Shaping a nanobody against a bacterial mRNA interferase

A tyrosine projects from a helix near the C-terminus of a bacterial mRNA interferase, close to a loop that carries a glutamate, a phenylalanine and a proline. This surface is the target of a nanobody. Every structure and outcome described here is a computed prediction, and none comes from a laboratory measurement.

Target sequence: MVVKYTPKQKDIVYVDFNPTKGHEQKGYRPAVVISTDTFNKFTKMVIVCPITSNTKEFPTHYLLKETKQVTGSVLCEHIRSIDYEDRKVKFVEKMTDNDFSYVMSLLEACLSE

Starting nanobody: EVQLVESGGGLVQAGGSLGLSCSASGLVSKFNLLGWYRQAPGKQREFVARILSPRRAEYADTVKGRFTISRDNAKNTVYLQMNSLKPEDTAVYYCSSETPQGRDYWGQGTLVTVSS

The predicted pose of the binder on its target:
């Protein structure tokens, strides 16, 4: 088995989700890797939050401030796990500590009173 | 519509302590970045402290080790504990709330006077 790219925490990646018919030529959707490097290596999975260009005001949607390539909002409530060996995952850029810290705080707020 | 109301300001001797609180009315979610700023007479408003979560607080260098920010999401309240106060800490202290989309709300301010 050859593993060329192992996603790391704070990486912004494109993930090949099962696209709807209207978008078949892309198939990729941006997301940020939340899970730790150790988790990713051990499980062959990643936990991610998708990023959308539809930036409506909603309490758990974090508007990215410091990214260079990807624009939009992180959908913290849409956190999900994926098997990155079975899906096409492409690195784009690493999220800054400032943006990532806010994302983590929103995730914590979703899980704790 | 969010309204922020500070309390706890007053006169205190240098070296003393004072606790500020800021209560929010309206929909201030636990997802907002809460903070404190201050403005001394004739100066620009400056950052004091802000808090994202209990483990993610930031402080201005001038207050590190003396001031502590905390939040109580159940009461919709943010606190600023000020210890080892100095005359240069004299200012109007403002509470702030920022949504994850960058919209800001501000309180009216509470005066803190630190005498020699």
């Amino acid at each position: 088995m050859v593993v060329k790219y192992t996603p790391k925490q704070k990486d912004i990646v494109y993930v090949d989700f099962n696209p709807t018919k209207g978008h078949e030529q892309k198939g990729y959707r941006p997301a940020v890797v939340i899970s730790t490097d150790t988790f990713n290596k051990f499980t062959k999975m990643v936990i991610v939050c998708p990023i959308t260009s539809n930036t409506k005001e909603f309490p758990t949607h974090y508007l990215l401030k410091e990214t260079k390539q990807v624009t939009g909002s992180v959908l913290c409530e849409h956190i999900r796990s994926i098997d990155y060996e079975d899906r096409k995952v492409k690195f784009v850029e690493k999220m800054t500590d400032n943006d990532f810290s806010y994302v983590m705080s929103l995730l914590e707020a979703c899980l704790s009173e | 519509e969010v309204q922020l109301v500070e309390s706890g300001g007053g006169l205190v001797q240098a070296g003393g302590s004072l606790g500020l609180s800021c209560s929010a009315s309206g929909l201030v979610s636990k997802f907002n970045l809460l903070g404190w700023y201050r403005q001394a007479p004739g100066k620009q408003r400056e950052f004091v402290a802000r808090i994202l979560s209990p483990r993610r607080a930031e402080y201005a260098d001038t207050v590190k080790g003396r001031f502590t920010i905390s939040r109580d999401n159940a009461k919709n309240t943010v606190y600023l504990q000020m210890n080892s106060l100095k005359p240069e800490d004299t200012a109007v202290y403002y509470c702030s709330s920022e949504t994850p989309q960058g919209r800001d709300y501000w309180g009216q301010g509470t005066l803190v006077t630190v005498s020699s």

Residues are numbered sequentially along each chain, without an antibody numbering scheme. At the start, all three binding loops of the nanobody reach target Y102: CDR1 through F31 and L33, CDR2 through L52, and CDR3 through E98 and P100. Each step alters the running best, and its substitutions are carried forward only if the prediction improves.

Step 1 is P100L. This CDR3 proline rests against target Y62, Y102 and L106, and its backbone hydrogen-bonds to that of target L63. Introducing leucine sharply lowers the predicted affinity, and the binder can no longer be placed reliably. The rigid ring probably shapes the loop for backbone pairing.

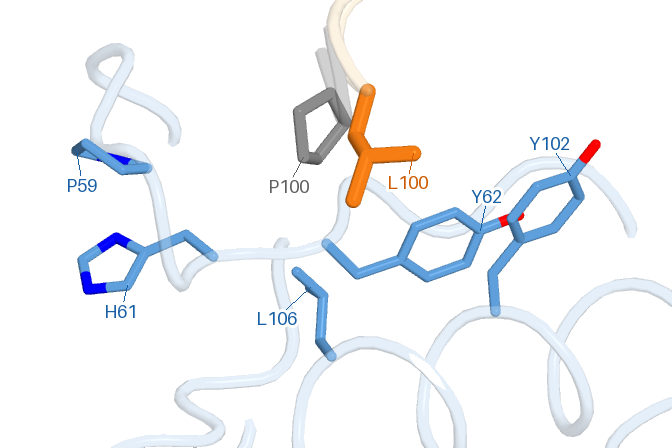
P100L beside target P59, H61, Y62, Y102 and L106, with the old side chain gray, the new one orange and target residues blue. Only one of the repeated predictions is pictured each time, with dashes for its possible hydrogen bonds; the text goes by what most predictions agree on, which may be fewer bonds.

Step 2, E58D, shortens a CDR2 residue that has no lasting contact with the target. Per the model, recognition probably stays about the same. The aspartate finds no partner either, so length seems to matter little in this design.

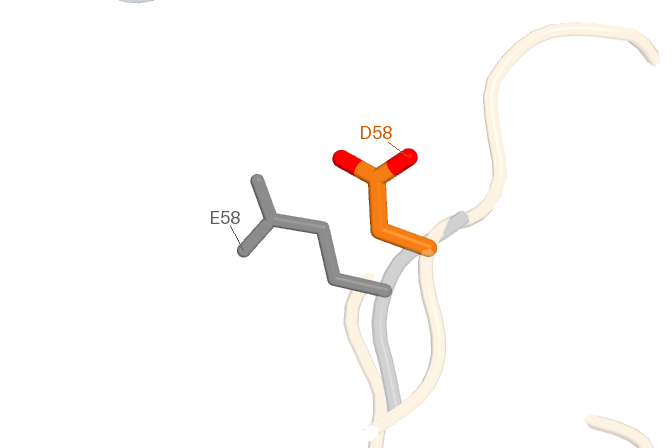
E58D, with no target residue near enough to draw.

Step 3 is S29T/Q101Y/R103D. In CDR1, S29 grazes target P59. In CDR3, Q101 lies against target E57 and hydrogen-bonds to the target backbone at F58 and H61, while R103 forms a salt bridge with E57. The complex is expected to be about as strong as before. T29 makes no stable contact, Y101 leans on target E57 and F58, and D103 puts a like charge near E57. The aromatic packing may offset the lost polar bonds.

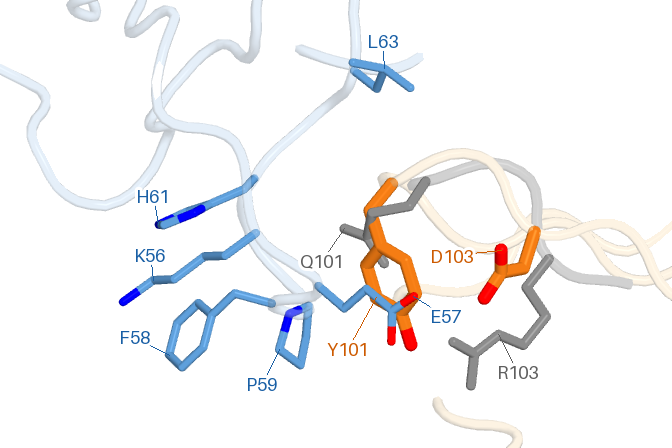
Q101Y/R103D near target E57, F58, P59 and H61.

Step 4 is F31T/T99Y. Binder F31 nestles among target P59, T60, L106, A109 and C110, with a backbone hydrogen bond to Y102, which binder T99 only brushes. This sequence is predicted to bind far more loosely, with no dependable binding geometry. Threonine may underfill the hydrophobic patch, or the added tyrosine may crowd it.

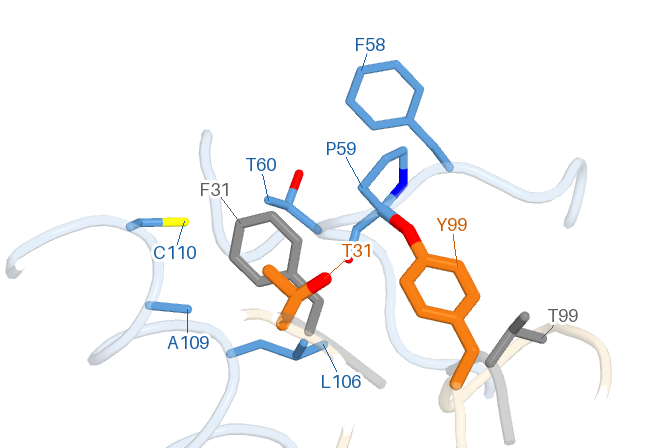
F31T/T99Y near target P59, T60, L106, A109 and C110.

Step 5 makes S53G/R56S in CDR2, where S53 skims target S105 and E108, and R56 lies along target M104 and S105. Modelled engagement persists about unchanged. Of these contacts only a light touch from S56 to S105 remains, and binder P100 leaves target Y62, suggesting that the lost contacts contribute little here.

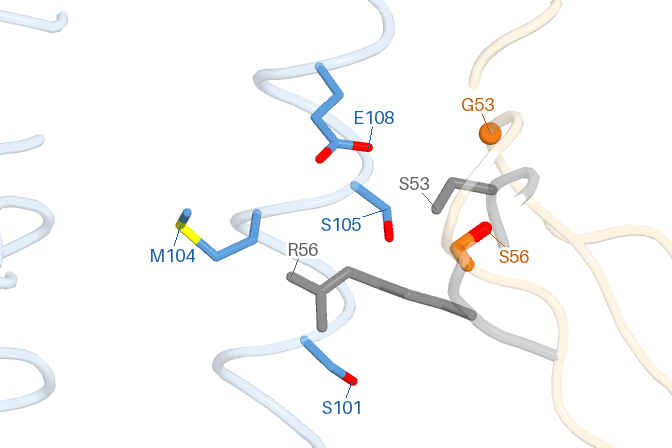
S53G/R56S near target S101, M104, S105 and E108.

Step 6 is E98Y/R103K. The backbone of binder E98 hydrogen-bonds to target Y102, and R103 pairs with target E57. Introducing both substitutions roughly preserves the predicted affinity. Y98 keeps the backbone bond and adds packing against Y102, while K103 has no regular partner. Either the salt bridge is worth little or the packing compensates.

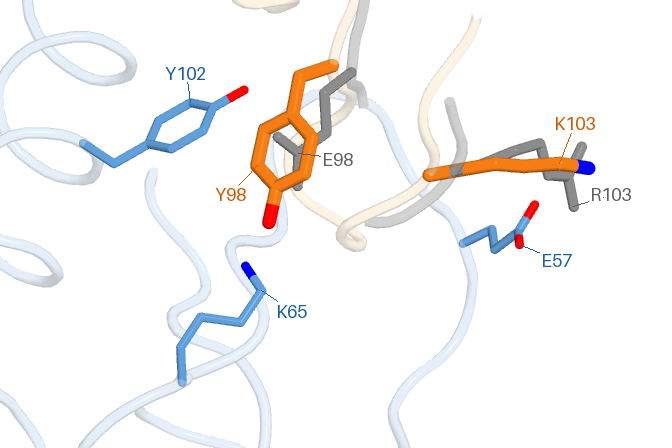
E98Y/R103K near target E57, K65 and Y102.

Step 7, F31W/L52Q/R56Q, alters the phenylalanine in the hydrophobic patch, the leucine against target S101, Y102 and S105, and the arginine along target M104 and S105. Per the model, recognition is probably much impaired, and no clear arrangement emerges. Tryptophan may be too bulky, although its effect is not isolated.

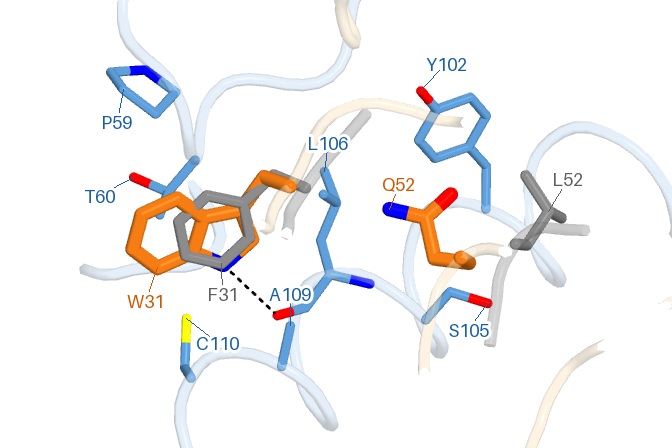
F31W/L52Q near target P59, Y102, S105, L106 and A109.

Step 8 is L52S/P54H/E98Q. Binder L52 covers the target helix around Y102, P54 has no persistent contact, and E98 bonds to Y102 through its backbone. This sequence is predicted to bind more tightly and becomes the running best. S52 only grazes target S105 and E108, H54 meets target S112, and Q98 keeps the backbone bond. Elsewhere, binder R50 gains hydrogen bonds to target N98, and binder E58 bonds to target S101. CDR2 appears to settle differently along the helix, though no single substitution can be credited.

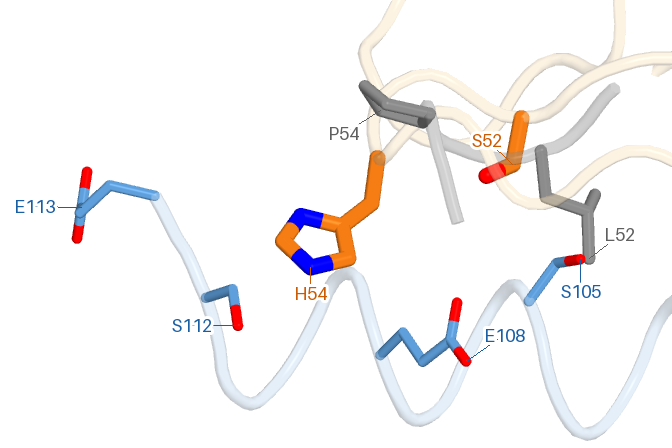
L52S/P54H near target S105, E108, S112 and E113, with the old binder superimposed on the new pose.

Step 9 is N32Y/H54T/R56T. In CDR1, N32 lightly touches target Y102. In CDR2, H54 sits against target S112, and R56 now spans target M104, S105 and E108, forming a salt bridge with E108. The complex is expected to weaken greatly, and its geometry becomes uncertain. The short threonines may fail to reach the helix, or the tyrosine may intrude.

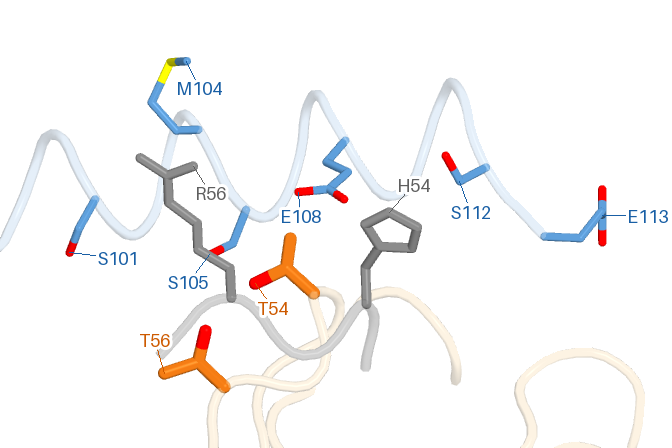
H54T/R56T near target M104, S105, E108 and S112.

Step 10, Q101V/R103Y, replaces the CDR3 residues that bond to the target loop at E57, F58 and H61. Predicted engagement wanes steeply, leaving no trustworthy placement. Both positions tolerate change in step 3, so lost polar bonds are an incomplete explanation. The branched valine might distort the backbone beside binder P100.

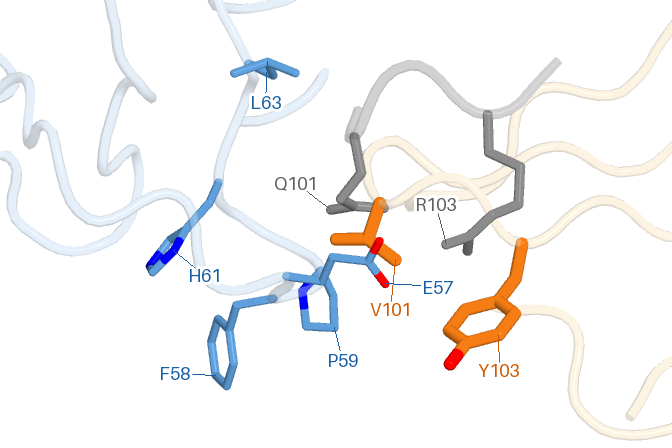
Q101V/R103Y near target E57, F58, H61 and L63.

Step 11 is F31I/R56P/R103L, changing the ring against target P59, T60, L106 and A109 and the arginines paired with target E108 and E57. Introducing these substitutions greatly lowers the computed affinity, and the binder finds no definite position. With all three loops altered, poorer packing, lost charge pairs and backbone strain from proline are all plausible causes.

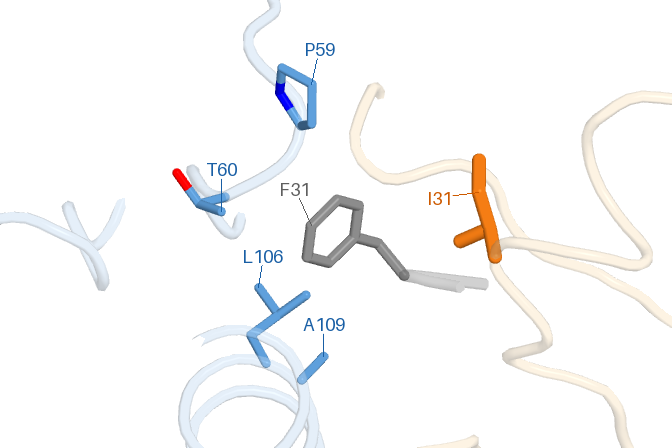
F31I near target P59, T60, L106 and A109, with the variant superimposed on the earlier pose.

Step 12 is R50H/G102N. In CDR2, R50 hydrogen-bonds to target N98 and S101, and in CDR3, G102 just reaches target K65. Per the model, recognition probably suffers badly. Binder N102 now rests on K65, but H50 has no stable contact, binder E58 loses target S101, and binder R56 loses its packing against target M104 and E108. Histidine seems too short to sustain this polar network, although the asparagine may also play a part.

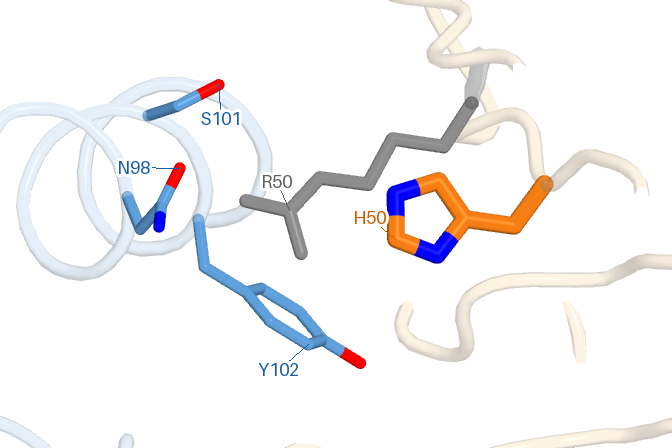
R50H near target N98, S101 and Y102.

Step 13 makes F31M/N32T/L33F in CDR1. All three original residues touch or bond to target Y102, and F31 also fills the adjacent hydrophobic patch. This sequence is predicted to bind much more loosely and cannot be positioned with confidence. Redistributing bulk around Y102 may spoil a close fit.

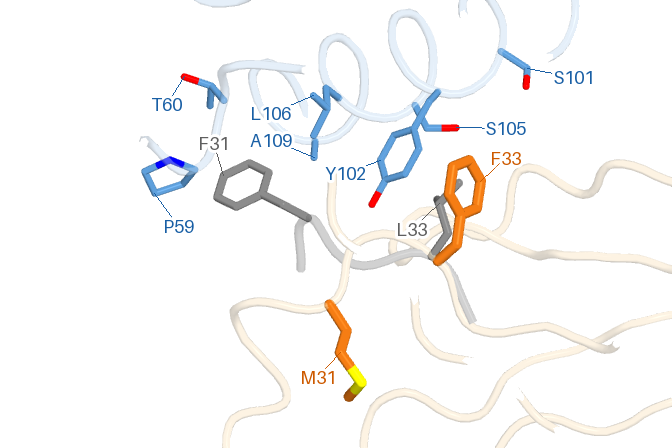
F31M/L33F near target P59, Y102, L106 and A109, with the variant superimposed on the earlier pose.

Step 14 repeats E58D, now that binder E58 hydrogen-bonds to target S101. The substitution is expected to strengthen the complex, and it joins the running best. D58 keeps the bond, while binder L33 loses its backbone bond to target Y102, so the contacts alone do not explain the gain. A shorter side chain may be cheaper to hold in place. The contrast with step 2 suggests that the value of a substitution depends on its surroundings.

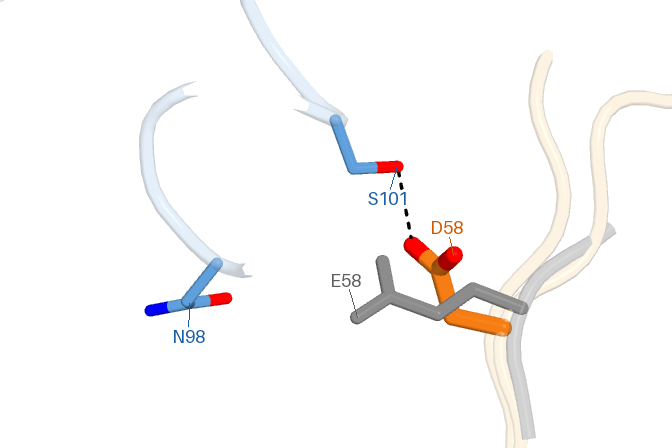
E58D near target N98 and S101.

Step 15 is P100V, at the proline that still meets target Y62, L63, Y102 and L106. Modelled engagement falls off sharply, with no settled binding mode. Valine is close to proline in size yet fares like leucine, which points to the ring and its backbone constraint as the likely requirement.

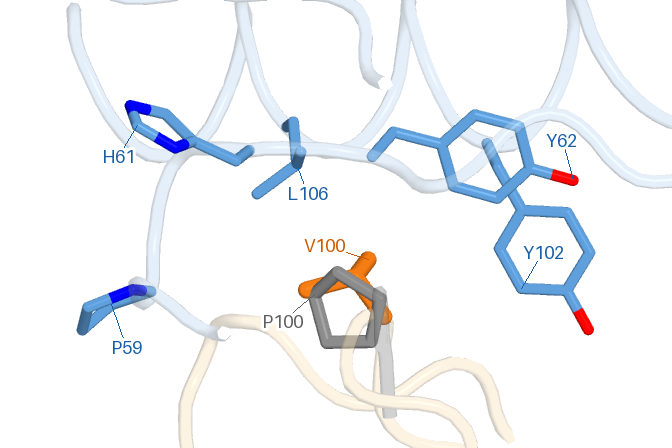
P100V near target Y62, Y102 and L106.

Step 16 combines R55G in CDR2 with D104I in CDR3, where neither original residue consistently touches the target. Introducing the pair raises the predicted affinity, giving a new running best. The new residues also stay clear of the target. However, binder Q98 now presses against target Y102 and binder T99 gains a backbone hydrogen bond to it, while P100 leaves target Y62. The benefit is probably indirect, through loop shape.

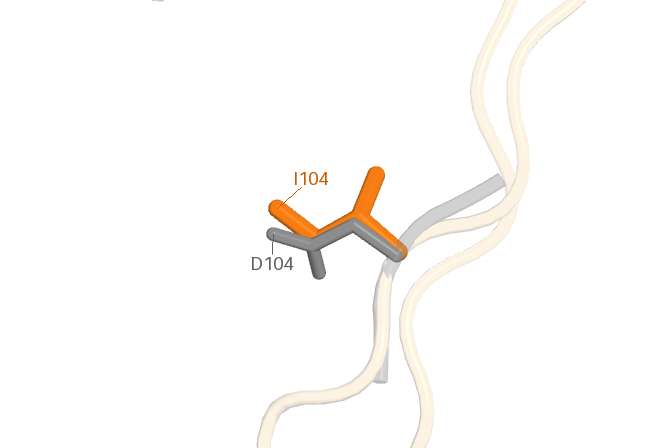
D104I, with no target residue near enough to draw.

Step 17 is K30R/L33I/H54T. In CDR1, K30 hydrogen-bonds to the target backbone at A109 and S112, and L33 abuts target Y102. Binder H54 now lies against target E108, A109 and S112 and bonds to the backbone of S112 and E113. The complex is expected to be far weaker, with no reliable structure. H54T is shared with step 9, hinting that the histidine helps hold the end of the helix, but it is never tested alone.

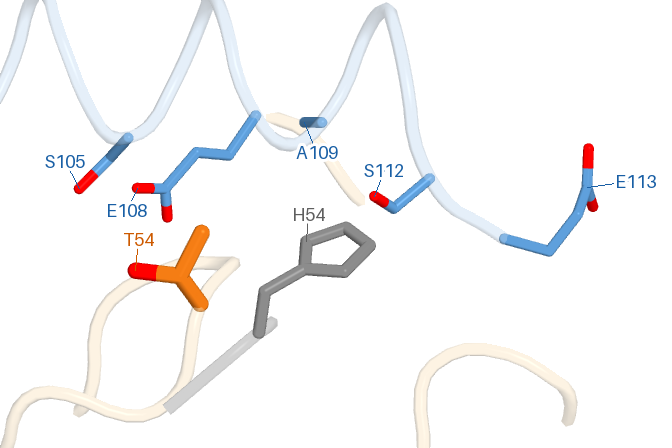
H54T near target E108, A109, S112 and E113.

Step 18, R50N/D58T/P100I, replaces the hydrogen-bond partners of target N98 and S101 and the proline against target Y102 and L106. Predicted engagement drops severely, and the binder's placement is unresolved. Given steps 1 and 15, losing the proline could be enough, so little can be inferred about the other two substitutions.

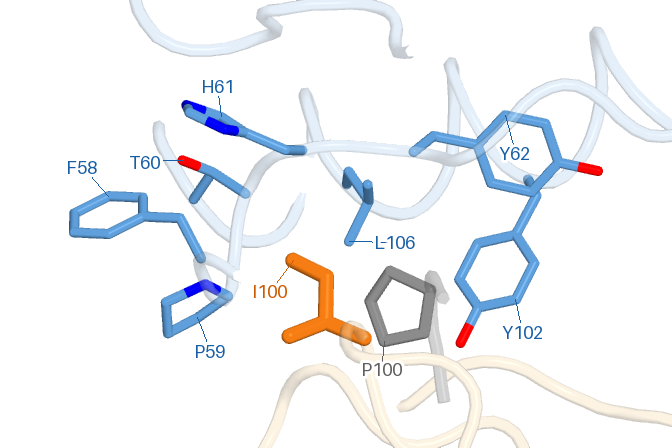
P100I near target Y62, Y102 and L106, with the variant superimposed on the earlier pose.

The overall best is the design from step 16, carrying L52S/P54H/R55G/E58D/E98Q/D104I. It is predicted to bind far better than the starting nanobody, and its interface is modelled with confidence.

Final nanobody: EVQLVESGGGLVQAGGSLGLSCSASGLVSKFNLLGWYRQAPGKQREFVARISSHGRADYADTVKGRFTISRDNAKNTVYLQMNSLKPEDTAVYYCSSQTPQGRIYWGQGTLVTVSS

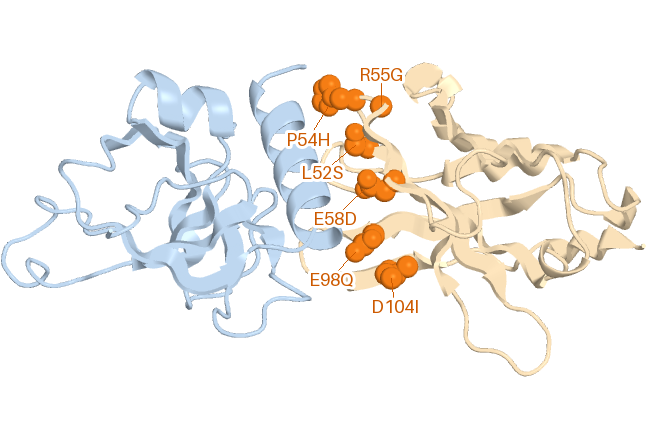
The final complex, with the target pale blue, the binder pale orange and side chains that differ from the start as orange spheres.

The predictions favor a binder that surrounds target Y102 and covers the hydrophobic surface around L106. The clearest requirement is proline at binder position 100, whose backbone pairs with target L63. Phenylalanine at binder position 31 also appears important, since every variant replacing it fares much worse, though each carries other substitutions. Binder L33 and Q98 add packing around Y102, and the backbone at 98 and 99 supplies hydrogen bonds.

Along the helix, the predictions favor polar CDR2 side chains of suitable reach: R50 for target N98, a short acidic D58 for target S101, R56 for target E108, and H54, joined by CDR1 K30, for the target backbone around S112. Binder positions 56, 101 and 103 accept some changes in the starting design, but that freedom may not carry over to later ones. The changes to avoid are aliphatic replacements for P100 and, less certainly, replacing F31 or shortening R50 or H54.